Biochemist: The target is pantothenate kinase from Donghicola mangrovi, possibly a single domain of it: MSQVASSIGGLYAFDLGNSRFAFGLCTHEDLSGGPNAIRQFVRLFDKITPKPLATIDSILALPVLNSVLMPLDDMPEARLIARVPVPAHFAAAPRFRMGGGGLGPYWLVEGIGIEAEFVEGPVTEAEVAATPDIVDYGIAEIRQLYEFRLTPQRLFELNARLDALDQMMDAL

The starting binder is a nanobody: QVQLVETGGGLVQPGGSLRLSCTASGFYYRITHETWYRQAPGKQRELVAVILAGKGRTNYTDSVRGRFTISRDNTKNMVYLQMNSLKPEDTAVYYCNVNSSDSWGQGTQVTVSS

The two are predicted to dock like this:
């Protein structure tokens, strides 16, 4: 059985449409769904450029806007532009929030794929809000992240406001 | 796209038990977790129990911990919620969900009446 080449360390340019491009670094992979269902954990950098070109060092120096799971192998809008060693500050097992937006309780999960475990002990709402969610993102969701500059915190707050609005509409 | 069917609800006395089942059909290419939610009249839908793929780790909201058990039968592609020591406060429509998706079934009514 052949082994699929890893996406870890891949630096990607994402076509956001209308001559807008963003960059992301794949730091982890979830292989639990098999070779046809790989999901990549990608650090999306907080910058939009008019071309899918930039120096590697300039990209890696940017702050992260958000980090999300995505199916890179199924995304024609994503183009590999370089492969780099994963910076040490991204190497630790990622954490994900589960729950949120009024659907809670909230939990944190540490690790990816079959190695994922619940974080033991109490978690605060602030920790949860600062943590990326466990949901898969396609290109449409990625475009929204950049359009509204949605950090994990801002996305958490937005979802909480939308849930509150839905509750008001249901009460009418 | 995923179709979800919840079954096993019913009317039960306080202290009784029910076992809910969830069948997911359609395309669910990669399962990372399954959840049970519930919604009582006039309340928002709340998360009740979760099971992670892989090692099958579980977690529960505090109000059901020790009384409810989520489990998965991989051979039947079924998810269950065993509900013991039921209380009137557990009265709700119960829904299952896969991967925290926007796809919802019709749910199954659980009524605990004294």
């Amino acid at each position: 059985m052949s082994q699929v080449a890893s996406s870890i360390g891949g630096l990607y340019a994402f076509d956001l449409g209308n001559s807008r491009f963003a960059f992301g670094l794949c730091t982890h992979e979830d292989l639990s769904g098999g070779p046809n269902a790989i999901r990549q954990f990608v650090r999306l950098f907080d910058k939009i450029t008019p071309k899918p070109l930039a120096t590697i060092d300039s990209i890696l120096a940017l702050p992260v806007l958000n980090s999300v799971l995505m199916p890179l192998d199924d995304m024609p809008e994503a183009r590999l532009i370089a492969r780099v060693p994963v910076p040490a500050h991204f190497a630790a097992a990622p954490r994900f929030r589960m729950g949120g937006g009024g659907l809670g309780p909230y939990w944190l999960v540490e690790g990816i794929g079959i190695e994922a475990e619940f974080v033991e002990g109490p978690v605060t709402e602030a920790e949860v809000a600062a943590t990326p969610d466990i949901v898969d993102y396609g290109i449409a969701e990625i475009r929204q992240l950049y359009e509204f500059r949605l950090t994990p915190q801002r996305l958490f707050e937005l979802n909480a406001r939308l849930d509150a609005l839905d509750q008001m509409m249901d009460a009418l | 796209q995923v179709q979800l069917v919840e079954t096993g609800g019913g009317l039960v006395q306080p202290g009784g038990s029910l076992r809910l089942s969830c069948t997911a059909s359609g395309f669910y290419y990669r399962i990372t977790h399954e959840t049970w939610y519930r919604q009582a009249p006039g309340k928002q839908r709340e998360l009740v129990a979760v099971i992670l793929a892989g090692k099958g780790r579980t977690n529960y909201t505090d109000s059901v911990r020790g009384r409810f058990t989520i489990s998965r039968d991989n051979t039947k592609n079924m998810v269950y919620l065993q509900m013991n020591s039921l209380k009137p406060e557990d009265t709700a429509v119960y829904y299952c969900n896969v991967n925290s998706s926007d796809s919802w079934g019709q749910g199954t009514q659980v009524t605990v009446s004294s």

Where do they meet?

Structural biologist: Numbering sequentially along each chain, without an antibody scheme, binder Leu47 in the framework and Val50, Leu52 and Asn59 in CDR2 cover a hydrophobic patch around target Met98, Trp107 and Phe118. Binder Arg57 pairs with target Glu117, and CDR1's Arg30 with target Asp30 and Asp136. Nothing has been assayed; all structures and binding effects are computed.

Biochemist: Call the best design so far the template. Which binds more tightly, the starting template or its Arg57→Trp variant?

Structural biologist: The template, by a wide predicted margin. The arginine lies against target Glu117 and Phe118, forming a salt bridge with the glutamate. With tryptophan the binder cannot be placed reliably, so lost charge and added bulk are only plausible causes.

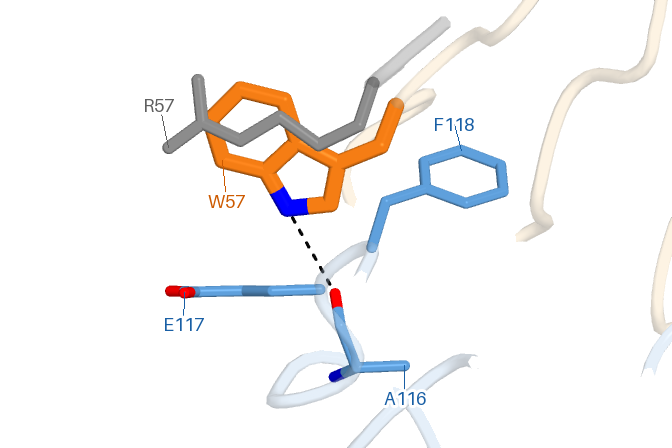
Arg57→Trp, with the old side chain gray, the new one orange, and target Ala116, Glu117 and Phe118 blue. Here and below, any dashes link polar atoms that lie close in one sampled model; the text counts only contacts that most of the models share.

Biochemist: What affinity change is expected for Leu52→Phe/Thr58→Ser?

Structural biologist: A large decrease. Binder Leu52 nestles among target Met98, Val109, Ala116 and Phe118, while binder Thr58 only grazes that phenylalanine. No dependable complex emerges for the variant. An aromatic ring may crowd the leucine's site, though the two effects cannot be separated.

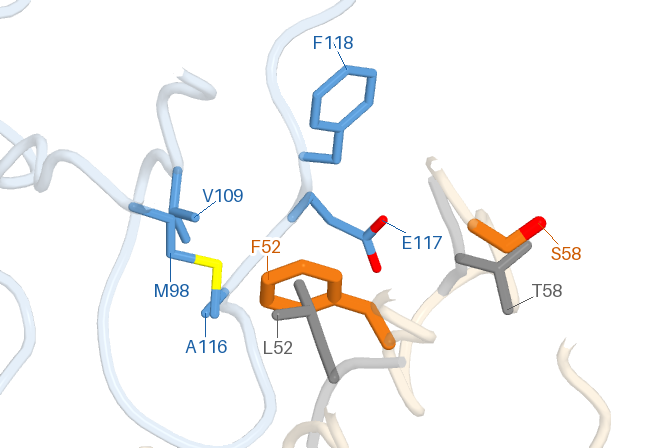
Leu52→Phe/Thr58→Ser beside target Met98, Val109, Ala116 and Phe118.

Biochemist: After Thr58→Ile/Ser100→Arg, does the nanobody bind more or less avidly?

Structural biologist: Less avidly, the prediction says. Position 58 still just brushes target Phe118. In CDR3, Ser100 hardly reaches target Val135, whereas arginine meets target Leu103 and pairs with Asp163. Meanwhile binder Lys55 loses its salt bridge to target Glu115. A new ion pair need not bring a net gain.

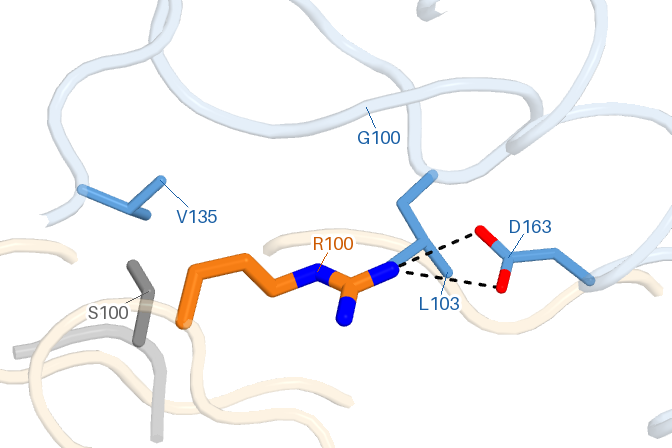
Ser100→Arg with target Leu103, Val135 and Asp163.

Biochemist: Is the Thr32→Arg variant a worse binder than the template?

Structural biologist: No, it is predicted to be better, and becomes the template. This CDR1 threonine scarcely reaches target Asp30. Arginine forms salt bridges with target Asp30 and Asp136 and leans on Ile134, while binder Arg30 gives up its bridge to Asp136. Its reach and charge seem to suit the acidic pair despite nearby target Arg39. New framework contacts with target Asp166 and Gln167 may contribute.

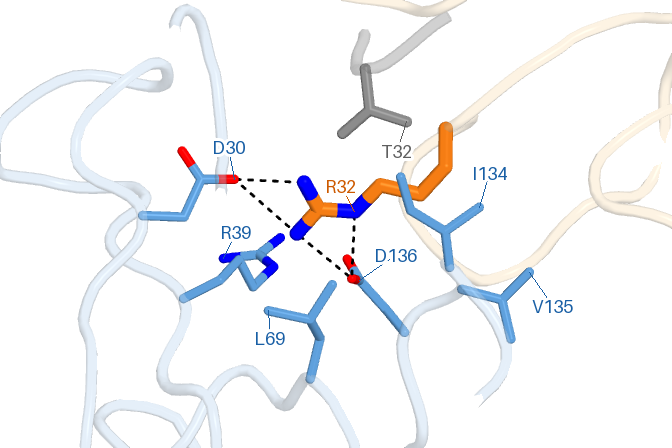
Thr32→Arg among target Asp30, Arg39, Ile134 and Asp136.

Biochemist: Compare His33→Val/Asn59→Ser with that new template: which holds the target more tightly?

Structural biologist: The template is expected to. Valine keeps the histidine's contact with target Met98 and adds Ile134; serine, like asparagine, touches target Trp107 and Phe118. The cost may lie elsewhere, as binder Leu52 leaves target Val109, binder Asn99 leaves target Val135, and binder Arg45 loses its bridge to target Asp166.

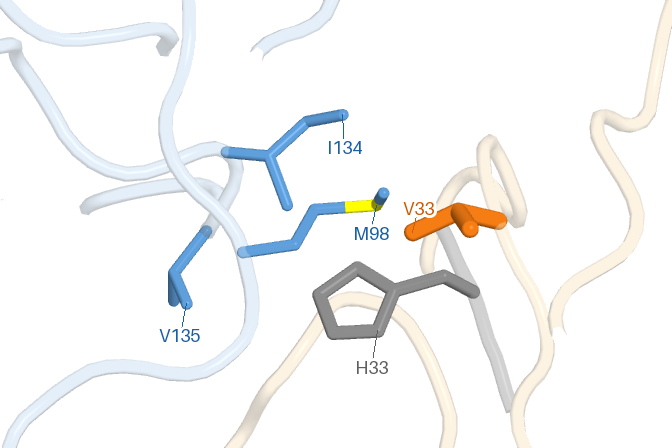
His33→Val near target Met98, Ile134 and Val135.

Biochemist: What should Asn99→Ser do to affinity?

Structural biologist: Lower it, as modelled. This CDR3 asparagine rests against target Val135, which the shorter serine hardly reaches, so length may matter. Binder Gln39 also loses its hydrogen bond to target Gln167.

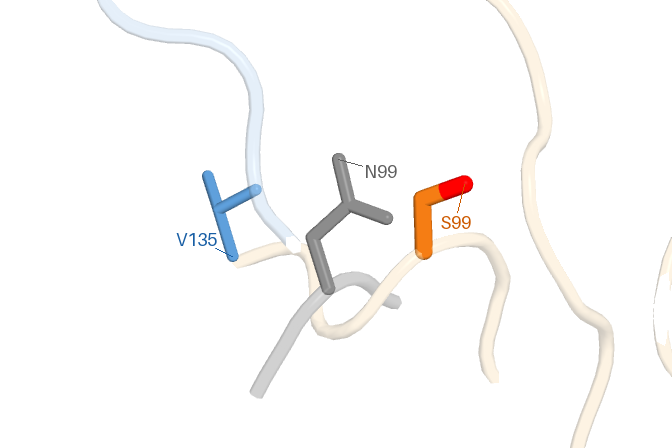
Asn99→Ser next to target Val135.

Biochemist: With Leu52→Met, is binding more or less avid?

Structural biologist: Far less avid, by prediction. The template's leucine contacts target Met98, Val109 and Phe118, and the variant has no trustworthy bound arrangement. Since this replacement comes alone, hydrophobicity appears insufficient here; leucine's branched shape probably fits better than a flexible, unbranched chain.

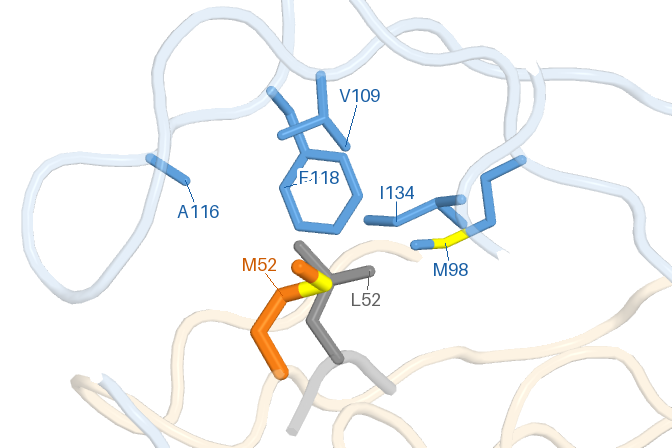
Leu52→Met amid target Met98, Val109, Ala116 and Phe118.

Biochemist: Does His33→Tyr/Arg57→Lys bind worse than the template?

Structural biologist: No, its computed binding is better, and both replacements carry forward. Tyrosine retains the histidine's contact with target Met98, adds Ile134 and hydrogen-bonds to the backbone of Gly99. Lysine preserves the salt bridge to target Glu117 and the contact with Phe118. A ring tipped with a hydroxyl suits a nonpolar surface beside exposed backbone, but neither replacement is tested alone.

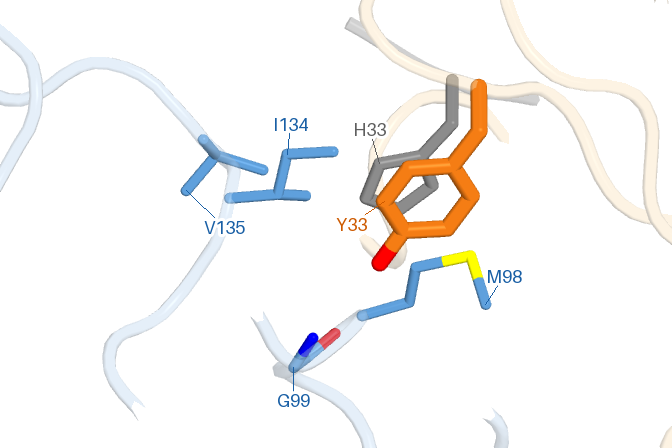
His33→Tyr with target Met98, Gly99 and Ile134.

Biochemist: Which binds more tightly, Leu52→Ile/Ser100→Ile or the updated template?

Structural biologist: The predictions strongly favor the template. There, binder Leu52 sits against target Val109 and Phe118, and binder Ser100 skims target Gly99. The variant's placement is too uncertain to read contacts from. Branching closer to the backbone may spoil the fit at 52, though position 100 could share the blame.

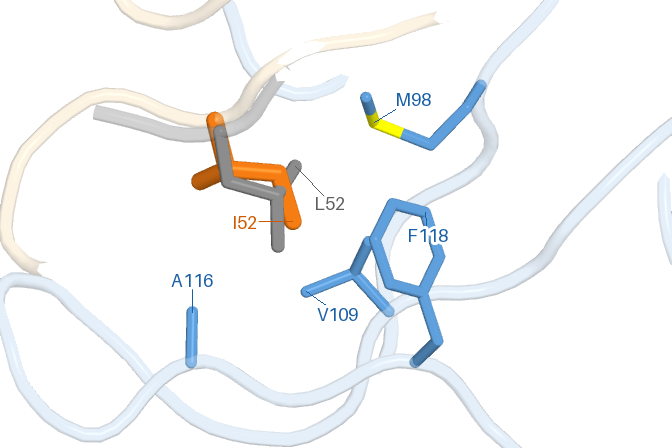
Leu52→Ile facing target Met98, Val109, Ala116 and Phe118.

Biochemist: What is the expected affinity change for Tyr33→Leu/Gly54→Met?

Structural biologist: A steep drop. Leucine still touches target Met98 and Ile134 but cannot make tyrosine's hydrogen bond to Gly99. Methionine reaches target Ser32 and Ile114, where glycine only grazes the latter, and binder Leu52 loses target Val109. The missing bond and a displaced CDR2 could both matter.

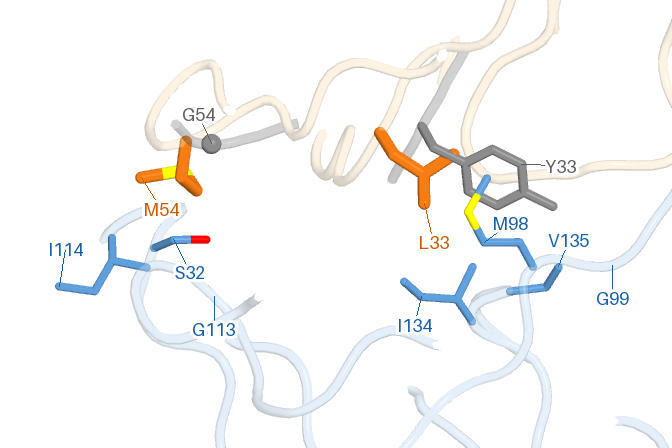
Tyr33→Leu/Gly54→Met with target Ser32, Met98, Gly99, Ile114 and Ile134.

Biochemist: After Gly54→Ala/Lys55→Gly, does it bind more or less avidly?

Structural biologist: More avidly, as computed, so this becomes the template. Alanine settles against target Gly113 and Ile114, where glycine makes little contact. Removing the lysine surrenders most of position 55's contact with that isoleucine. A methyl group may fill a small gap while the neighboring glycine eases the turn, but the gain belongs to the pair.

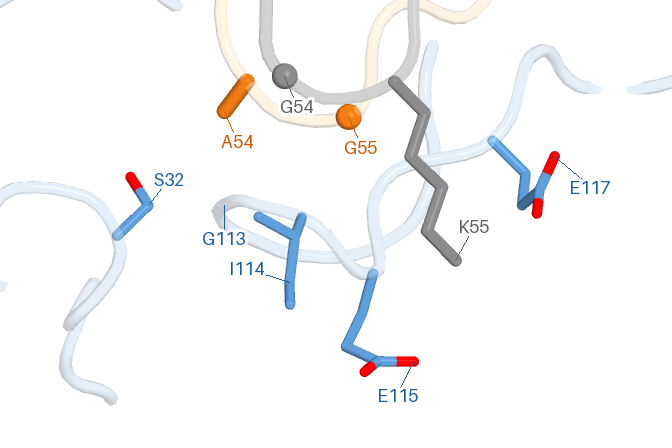
Gly54→Ala/Lys55→Gly alongside target Gly113, Ile114 and Glu115.

Biochemist: Is Arg32→Pro/Gly55→Pro worse at binding than this template?

Structural biologist: Yes, it is predicted to be much worse. Proline at 32 forfeits the salt bridges to target Asp30 and Asp136 and most of the contact with Ile134, although binder Arg30 regains that second aspartate. Proline at 55 presses closer to target Ile114, but binder Ala54 loses target Gly113. Besides the lost charge, rigid prolines may distort the loops.

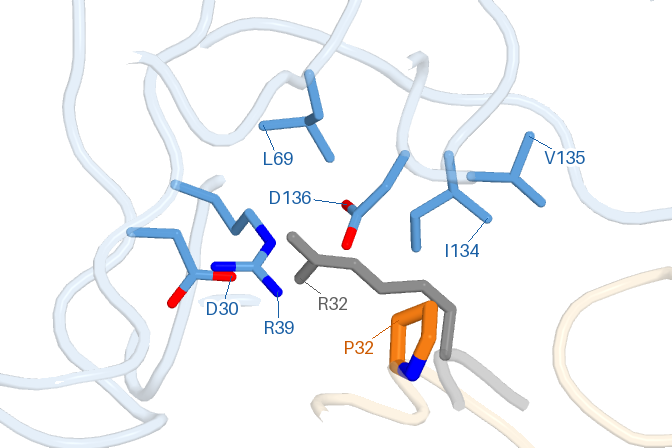
Arg32→Pro near target Asp30, Ile134 and Asp136.

Biochemist: Between Arg30→Tyr/Arg32→Tyr and the template, which is the tighter binder?

Structural biologist: The template, in the predictions. Binder Tyr30 hydrogen-bonds to target Ser32 and the Gly33 backbone. Binder Tyr32 lies across target Leu69, Ile134 and Val135 and hydrogen-bonds to Asp136. The arginines' salt bridges vanish, however, and these neutral contacts apparently cannot compensate, even with no repulsion from target Arg39.

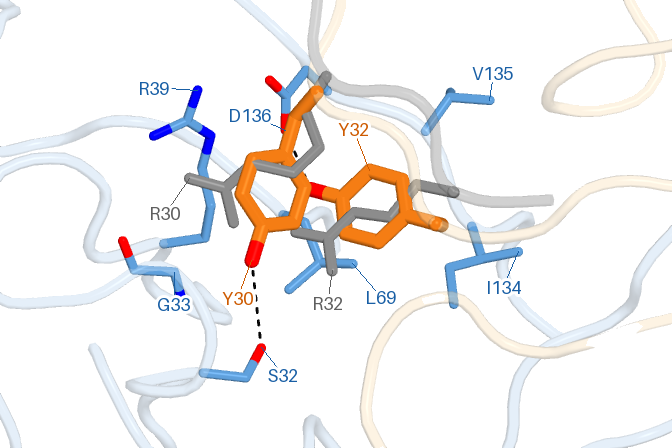
Arg30→Tyr/Arg32→Tyr with target Ser32, Gly33, Arg39, Leu69 and Asp136.

Biochemist: How is affinity expected to change with Tyr33→Leu/Ser100→Trp?

Structural biologist: It is expected to fall. Tryptophan spreads over target Gly99, Gly100 and Asn159, where serine makes only glancing contact. Leucine again keeps target Met98 and Ile134 without the bond to Gly99, and binder Arg32 slips off target Ile134. Both variants with leucine at 33 lose, which suggests that bond is useful without proving it.

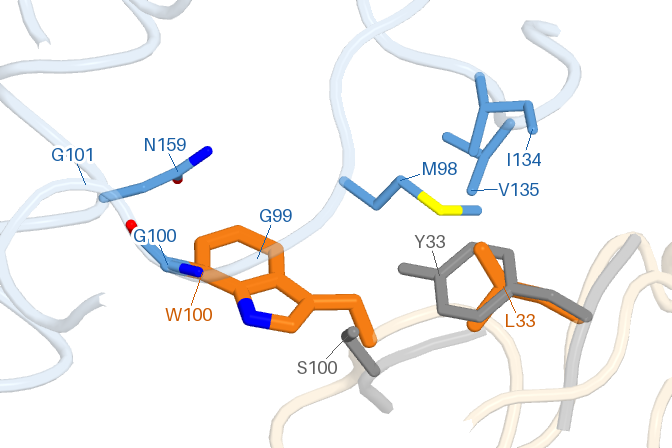
Tyr33→Leu/Ser100→Trp beside target Met98, Gly99, Gly100, Ile134 and Asn159.

Biochemist: Does Tyr29→Phe/Ser100→Gly make binding more or less avid?

Structural biologist: Apparently neither; modelled binding is about the same, and the template stays. Neither ring at CDR1 position 29 holds a lasting contact, and glycine at 100 loses only the serine's faint touch on target Met98 and Gly99. Both hydroxyls seem dispensable.

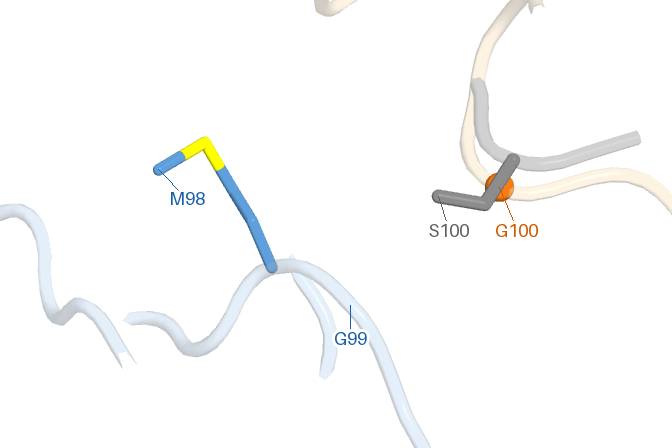
Ser100→Gly near target Met98 and Gly99.

Biochemist: Is Tyr29→Phe/Asn99→Asp a poorer binder than the template?

Structural biologist: Yes, by prediction. Phenylalanine now meets target Asp136 and Gly138, and aspartate keeps the asparagine's contact with target Val135, so those contacts don't explain the loss. Since Tyr29→Phe is tolerated in the previous variant, I suspect the negative charge introduced near target Asp136.

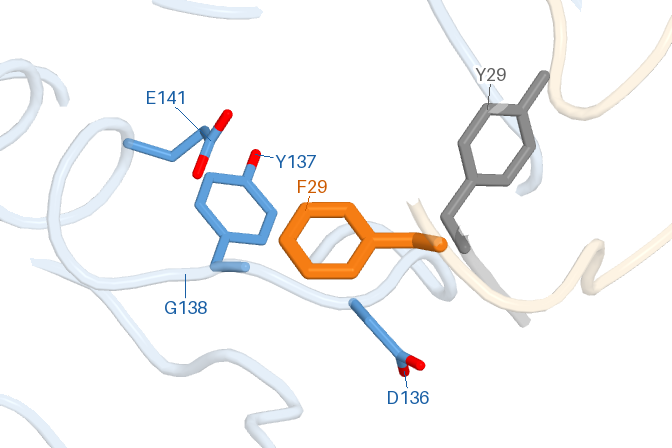
Tyr29→Phe with target Asp136, Tyr137 and Gly138.

Biochemist: Which design is best overall?

Structural biologist: The one carrying Thr32→Arg/His33→Tyr/Gly54→Ala/Lys55→Gly/Arg57→Lys. It is predicted to bind far better than the starting nanobody, with a confidently modelled interface.

Its sequence is: QVQLVETGGGLVQPGGSLRLSCTASGFYYRIRYETWYRQAPGKQRELVAVILAAGGKTNYTDSVRGRFTISRDNTKNMVYLQMNSLKPEDTAVYYCNVNSSDSWGQGTQVTVSS

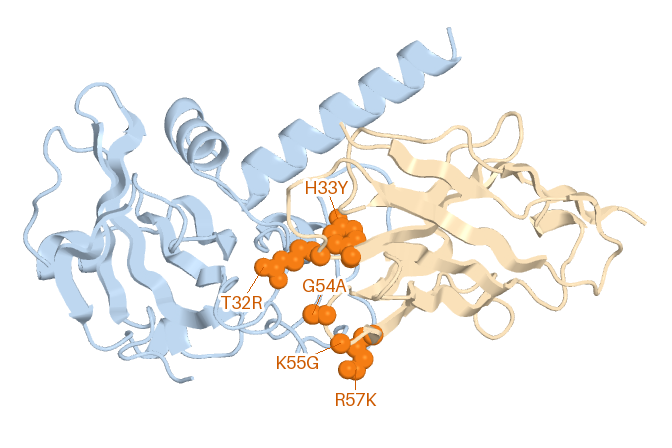
The whole final complex, with the target pale blue, the binder pale orange and side chains that differ from the start as orange spheres.

Biochemist: So what does this target want from a binder?

Structural biologist: In CDR1, the predictions favor arginines at 30 and 32 facing the target's Asp30 and Asp136 patch, and tyrosine at 33 spanning target Met98, Ile134 and the Gly99 backbone. In CDR2 they favor leucine at 52 against target Val109 and Phe118, a small alanine and glycine pair at 54 and 55 beside target Ile114, and a positive side chain at 57 for target Glu117. Binder Leu47, Val50 and Asn59 cover target Trp107, though the first two are never varied. In CDR3, asparagine is preferred at 99, against target Val135.

They disfavor reshaping binder Leu52, removing the charges at 32 or 57, and shortening or acidifying Asn99. Loop prolines and larger residues at 100 also appear only in losing variants, always alongside another replacement. Extra contacts alone do not assure better predicted binding; matching charge and shape appears to count for more.